A binder for this site on the thiol reductase thioredoxin from Burkholderiales faced a mixed chemical problem. The surface was built largely from loops, and it set a tryptophan, a phenylalanine and other nonpolar groups beside a cluster of glutamates. Nonpolar groups gain from being covered, whereas carboxylates are costly to take out of water unless they find a polar partner.

The target sequence: MPSLNSDKKSWWMLCLCAEWCNVCRALRPEFESLATDWPHIRFAWVDVEDEEALVGELEIETFPTLLIGDADEVRFLGPVQPRAQVLARLLAGLTSGDGVALDDSLALAALKAVIQSRG

The starting minibinder, 88 residues long: SFSPRQRRLIVASMREVKRLMAAAPRLSNAEHARQIDALARELRAAFPAEREKFEEFQRMLAEGRDPDEVLRQVGILVFQLRREMRRQ

Predicted structure:
Amino acid sequence: MPSLNSDKKSWWMLCLCAEWCNVCRALRPEFESLATDWPHIRFAWVDVEDEEALVGELEIETFPTLLIGDADEVRFLGPVQPRAQVLARLLAGLTSGDGVALDDSLALAALKAVIQSRG
Amino acid sequence: SFSPRQRRLIVASMREVKRLMAAAPRLSNAEHARQIDALARELRAAFPAEREKFEEFQRMLAEGRDPDEVLRQVGILVFQLRREMRRQ
């Protein structure tokens, strides 16, 4: 199932990180492997220094930070423990529930910019 | 906006964060913590708006918190300063 329905955009899971961060480097292969368990969700690794224009003015408090949603809605923005099991649990919760969209225009702009750049 | 000295320090500090990250496997925890503290002290002196955060990082080191974790937090704050500098 490549999308949620005929009029909806596919969900994306973005990992916002920096190459100099040890924790990020360790997480990345697990993040990429996790994508095979979620074929309906697009996974993207975003280096916030190399791709600063895509991130825009979004505040990033720590690494790793996940940004999840589609071009219309942000479903999650926040720091996470750098473990694939934590990411998987988060996705399971978001996809199985009736979660509330996050009202964060900077996060939505960043998500849109990445989707446009990678899509 | 940042002064010329502050701008030079932001650039130098990002370089120092990267150096300390790469050096961590070759340093004792005490040496690692000492070098991170020296960086935090210099940044604290130069950036009054971030003083409380750099003081907290120094307290974390003094209390024996993991130097790798403290360095990551210092690095994030320096990264945020560099983003602000580039927007100016």

Nothing here was measured; every structure and every effect on binding was predicted. In the starting model, binder helix 1 gathered around target Trp20, while helix 4 ran past target Phe63 toward the glutamates. Each mutant was compared with its parent, the best design up to that point, and all mutations were in the binder.

With p.Lys18Arg/p.Gln80Ser/p.Arg83Gly, predicted affinity declined sharply from the parent's. Binder Lys18 had rested on target Trp20 and paired with Glu49. Binder Gln80 had hydrogen-bonded to the target backbone at Ile60, and binder Arg83 to the backbone at Gly56 and Leu58, while also pairing with target Glu52. The mutant could not be placed reliably, and no single mutation could be blamed.

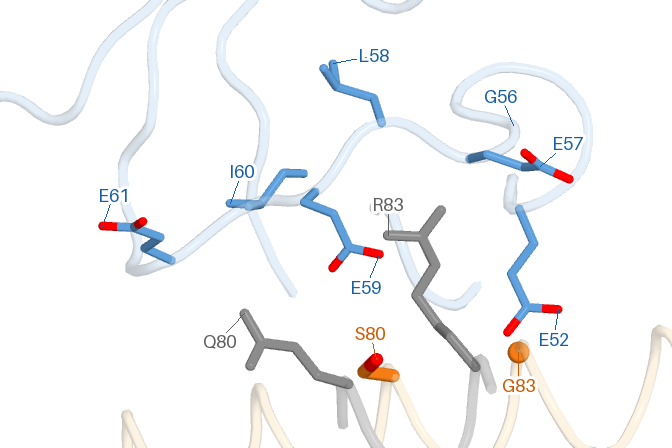
The p.Arg83Gly and p.Gln80Ser sites near target Glu52, Gly56, Leu58 and Ile60, with old side chains gray, new ones orange and target residues blue. Throughout, dashed lines are the polar contacts of just the one model drawn; some don't hold up in repeat predictions, and the text doesn't count them.

Carrying p.Ile76Ala, the binder was predicted to attach far more firmly. Its Ile76 had lain against target Thr62 and Phe63, and alanine lay against Glu61 and Phe63. Binder Met21 gained contact and a backbone hydrogen bond with target Asn22, although binder Gln80 lost its bond to target Ile60. The smaller side chain probably let helix 4 settle more comfortably against the loop. This mutant became the parent.

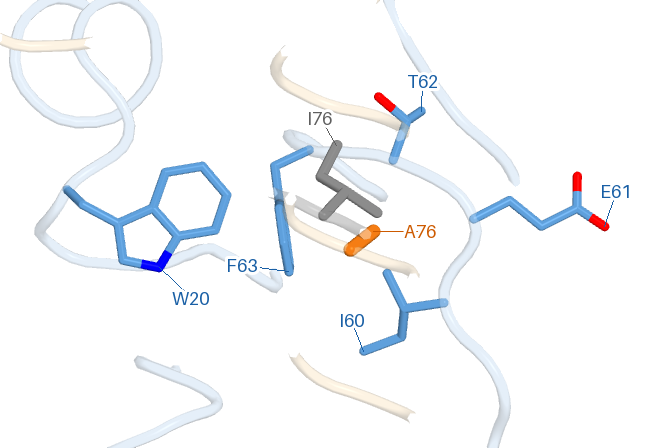
The p.Ile76Ala site beside target Glu61, Thr62 and Phe63.

In computed standing, p.Arg82Gln roughly matched the parent, which was kept. Binder Arg82 had formed a salt bridge with target Glu49, which glutamine only grazed. That bridge apparently added little, perhaps because binder Lys18 already paired with the same carboxylate.

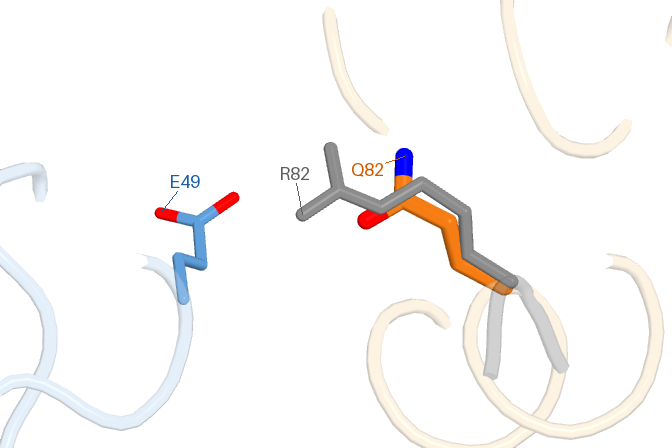
The p.Arg82Gln site beside target Glu49.

The prediction for p.Arg72Leu/p.Arg83Val/p.Arg87Gln was that it greatly weakened binding. Binder Arg72 had touched target Val23 and hydrogen-bonded to the Phe63 backbone. The binder now sat differently, with its Leu72 on another patch, formed by target Phe76, Val80, Gln81, Val86 and Leu90. Binder Val83 kept none of arginine's contacts, and Gln87 lost a marginal one with target Glu57. Losing several polar anchors together may have let the binder slip.

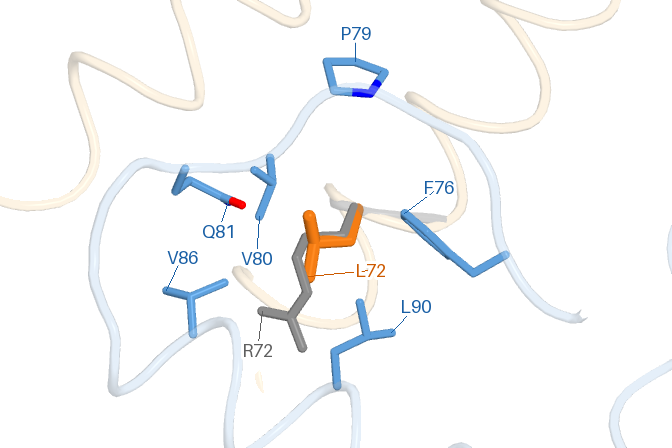
The p.Arg72Leu site near target Phe76, Val80, Val86 and Leu90, with the old binder laid onto the new pose.

When p.Arg86His was made, modelled recognition of the target deteriorated. Binder Arg86 had formed a salt bridge with target Glu52, which the shorter, mostly neutral histidine scarcely reached. Binder Arg83 lost its bridge to that glutamate too, so the likely cost was a carboxylate left poorly partnered.

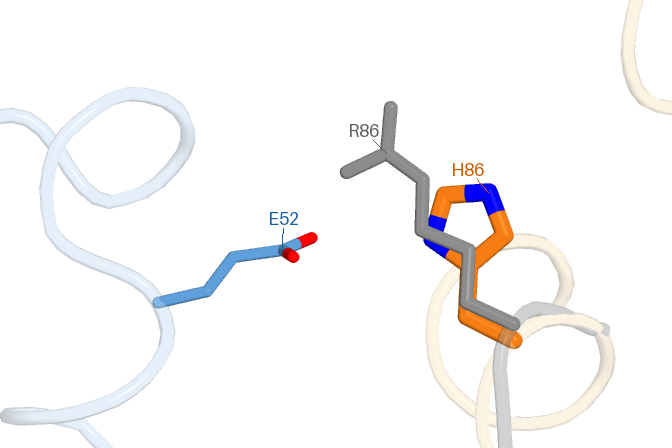
The p.Arg86His site beside target Glu52.

For p.Arg83Tyr, computed affinity fell far below the parent's. Binder Arg83 had engaged target Glu52 and the backbone of Gly56 and Leu58, but the mutant yielded no trustworthy arrangement to compare. A rigid aromatic ring may have been too bulky beside this loop.

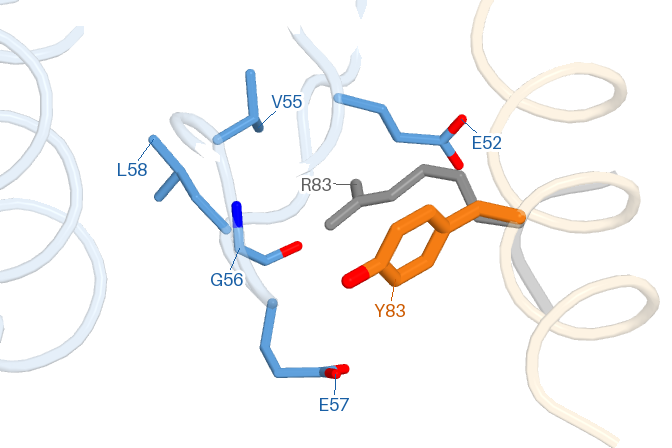
The p.Arg83Tyr site near target Glu52, Gly56 and Leu58, with the mutant laid onto the parent's pose.

Bearing p.Arg86Thr, the binder was expected to hold less firmly. The salt bridge to target Glu52 disappeared, and threonine made no lasting contact in its place. It was presumably too short to offer its hydroxyl to the carboxylate.

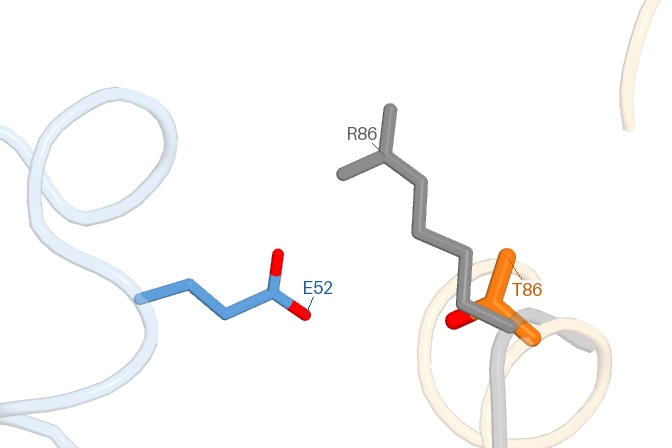
The p.Arg86Thr site beside target Glu52.

Set against the parent, p.Ala76Leu underperformed by a wide margin in the predictions. Binder Ala76 had fitted against target Glu61 and Phe63, whereas leucine gave no dependable placement. Together with the earlier isoleucine, this suggested that room mattered more here than extra nonpolar surface.

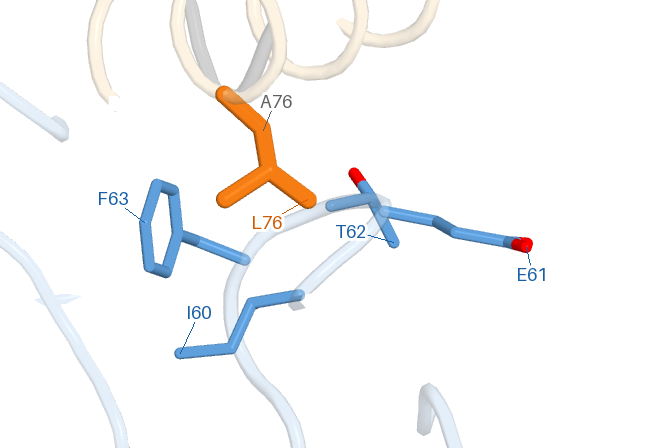
The p.Ala76Leu site near target Glu61, Thr62 and Phe63, with the mutant laid onto the parent's pose.

The models suggested that p.Asp68Gln weakened binding greatly. Binder Asp68 had only brushed target Val23. Glutamine hydrogen-bonded to target Asn22, but the backbone bond between that residue and binder Met21 vanished. The new bond may have displaced a more useful one, or the lost negative charge may have mattered.

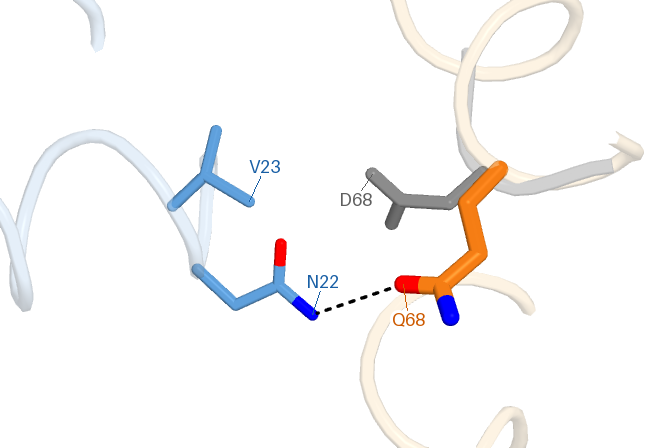
The p.Asp68Gln site beside target Asn22 and Val23.

Once p.Asp68Glu was introduced, predicted recognition improved. Glutamate kept the charge and traded a glancing contact with target Val23 for one with Asn22, while binder Arg83 lost its salt bridge to target Glu52. These contacts did not explain the gain, although the contrast with the similarly sized glutamine pointed to charge. This mutant became the parent, carrying Ala76 and Glu68.

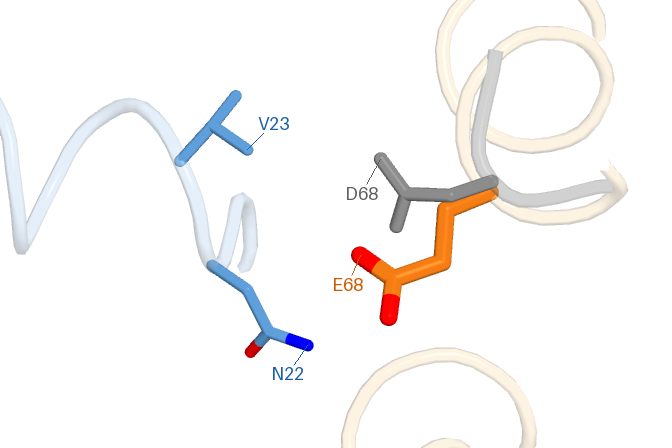
The p.Asp68Glu site beside target Asn22 and Val23.

With p.Met14Trp, modelled affinity showed no real departure from the parent's. Like methionine, tryptophan lay against target Trp20, and it added contact and a hydrogen bond with Glu49. Binder Ala76 reached target Thr62, and binder Gln80 engaged target Glu59 and the Ile60 backbone, but binder Phe79 left target Glu49. The extra contacts brought no evident advantage, and the mutation was not kept.

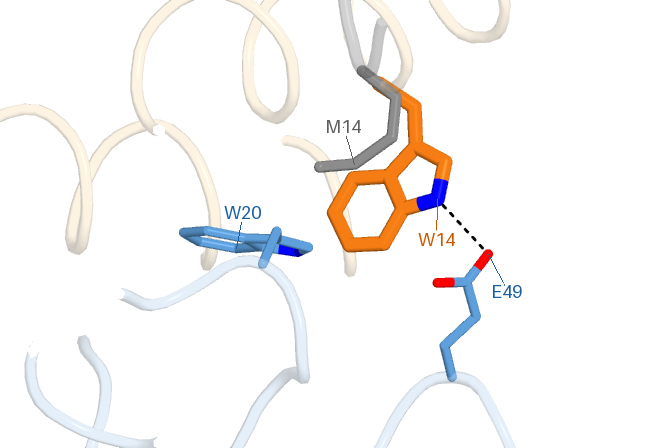
The p.Met14Trp site beside target Trp20 and Glu49.

Carrying p.Phe79Trp, the binder was predicted to attach about as firmly as before. Its Phe79 had covered target Val48, Glu49 and Glu52, whereas the larger ring met Val48 and Ile60. Binder Gln80 also came against target Glu59. Either aromatic ring seemed adequate, and the parent stayed.

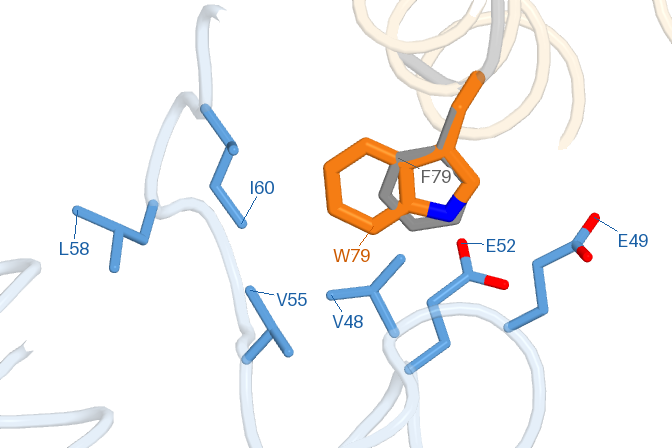
The p.Phe79Trp site among target Val48, Glu49, Glu52 and Ile60.

In computed standing, p.Gly75Phe fell far behind the parent. Binder Gly75 had hardly met target Trp20, while phenylalanine pressed against Ala18, Trp20 and Phe63. Binder Arg82 gained a bridge to target Glu52, but binder Met14 lost target Trp20 and binder Met21 no longer rested on target Asn22. The ring probably wedged into the interface at the expense of helix 1.

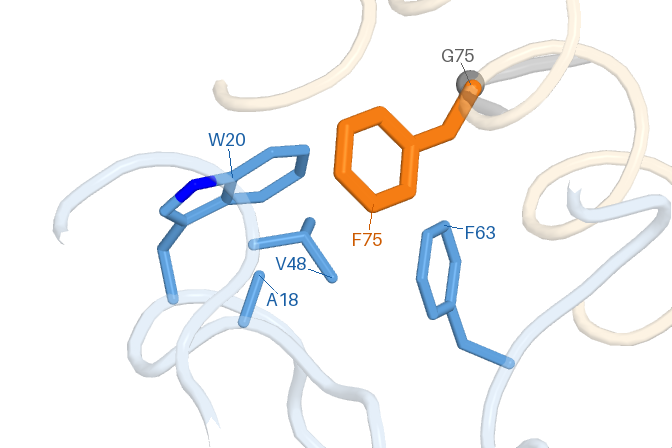
The p.Gly75Phe site among target Ala18, Trp20, Val48 and Phe63.

The prediction for p.Arg72Leu alone was that it left binding about unchanged. Arginine had touched target Cys21 and Val23 and hydrogen-bonded to the Phe63 backbone. Leucine instead nestled against target Trp20, Cys21 and Phe63, plausibly repaying the lost bond with nonpolar contact. It was not kept, but it suggested that the earlier triple mutant containing it had not suffered from leucine alone, though the parents differed.

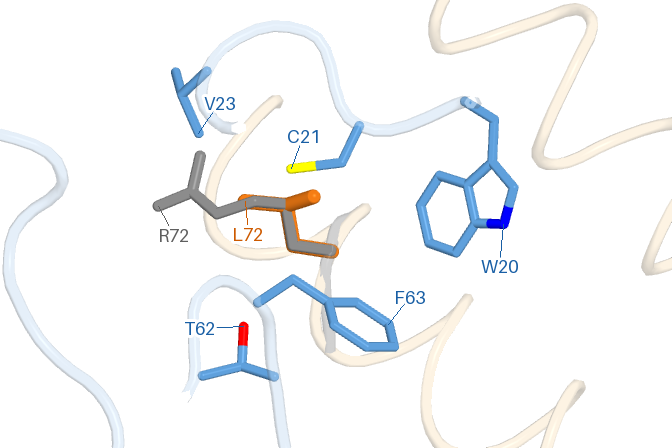
The p.Arg72Leu site among target Trp20, Cys21, Val23 and Phe63.

When p.Lys18Met/p.Phe79Ile/p.Arg86Lys was made, predicted recognition deteriorated. Binder Met18 stayed on target Trp20 but could not form lysine's salt bridge with Glu49. Binder Ile79 kept target Val48 and Glu49, exchanging Glu52 for Trp20 and Phe63, and binder Lys86 preserved the bridge to target Glu52. The lost charge at binder position 18 was a plausible cause, but it was never tested alone.

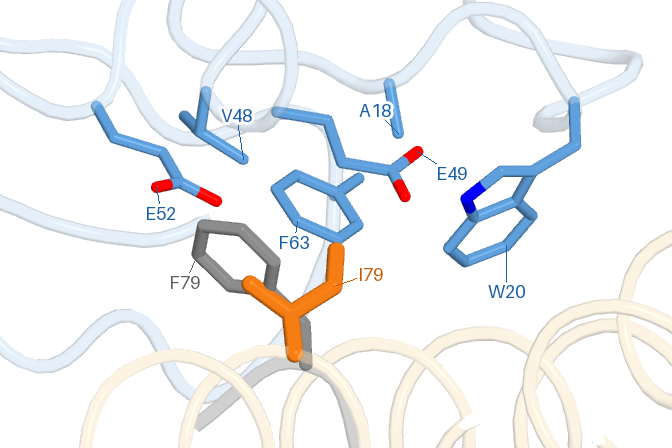
The p.Phe79Ile site among target Trp20, Val48, Glu49, Glu52 and Phe63.

For p.Arg8Ala/p.Arg83Ala/p.Arg86His, computed affinity rose above the parent's. Binder position 8 had no stable target contact before or after. Binder Ala83 still touched target Glu52 but gave up the backbone bonds to Gly56 and Leu58. Binder His86 lay against target Glu52, replacing the salt bridge with a hydrogen bond. Nearby, binder Arg87 gained a salt bridge with target Glu57 and binder Gln80 met target Glu59, while binder Ala76 left target Glu61.

Histidine had been unfavorable alongside binder Arg83, so shrinking that neighbor may have let the helix end settle differently, although no mutation could be credited separately. All three passed into the new parent.

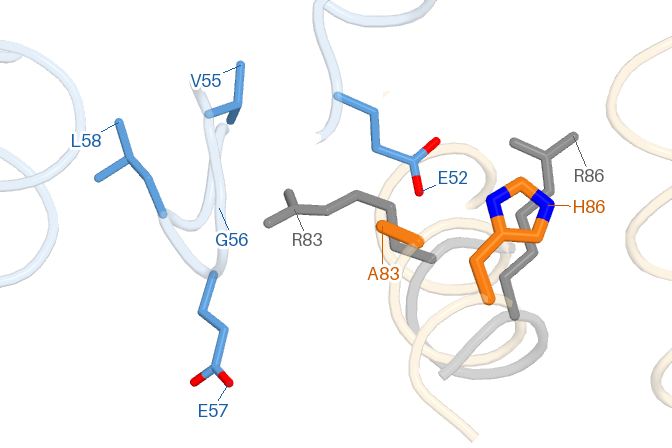
The p.Arg83Ala and p.Arg86His sites near target Glu52, Gly56, Glu57 and Leu58.

Bearing p.Val17Ala/p.Met21Trp/p.Arg82Asn, the binder was expected to hold far less firmly. Binder Ala17 lost valine's contact with target Trp20, and binder Met14 shifted from that ring to target Glu49. Binder Trp21 touched target Trp20, Cys21 and Asn22 but lacked the backbone bond to Asn22. Binder Asn82 merely skimmed target Glu52, where arginine had bridged both Glu49 and Glu52. Disturbed packing around the target's tryptophan and lost charge pairing could both have contributed.

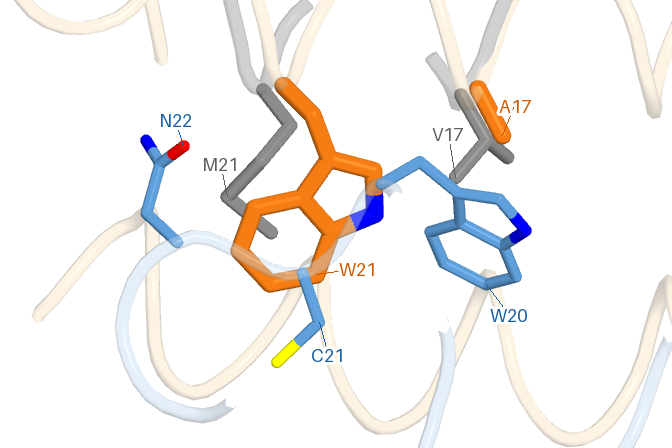
The p.Met21Trp and p.Val17Ala sites beside target Trp20, Cys21 and Asn22.

The best design overall thus carried p.Arg8Ala/p.Asp68Glu/p.Ile76Ala/p.Arg83Ala/p.Arg86His. It ranked far above the start in the predictions, and its interface was modelled with confidence.

Its sequence: SFSPRQRALIVASMREVKRLMAAAPRLSNAEHARQIDALARELRAAFPAEREKFEEFQRMLAEGRDPEEVLRQVGALVFQLRAEMHRQ

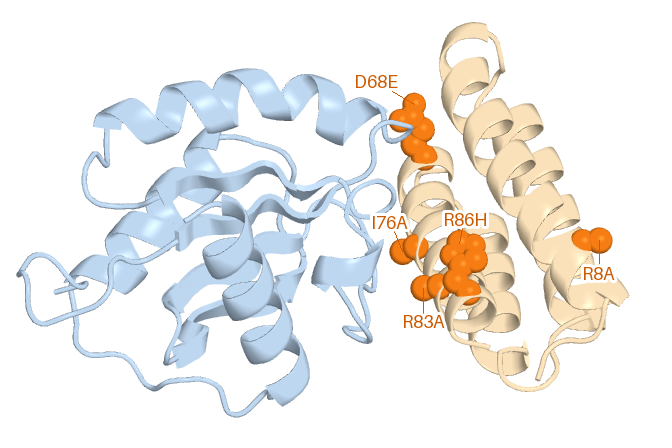
The whole final complex, with the target pale blue, the binder pale orange and side chains that differ from the start shown as orange spheres.

Taken together, the predictions favored a binder that surrounded target Trp20 with nonpolar side chains at positions 14, 17 and 21, with its Lys18 also pairing with target Glu49. On helix 4, they favored glutamate at 68, glycine at 75 and alanine at 76. They accepted arginine or leucine at 72 near target Phe63, and phenylalanine or tryptophan at 79 over target Val48. Along the acidic stretch, the preferred binder combined Ala83 and His86 against target Glu52, Gln80 on the target's Ile60 backbone, and Arg87 paired with target Glu57. Its Arg82 added salt bridges, though glutamine had served about as well in an earlier parent. The changes to avoid were bulk at binder positions 75 and 76, tyrosine at 83, glutamine at 68, and those that loosened helix 1 from target Trp20 or left target Glu52 without a polar partner.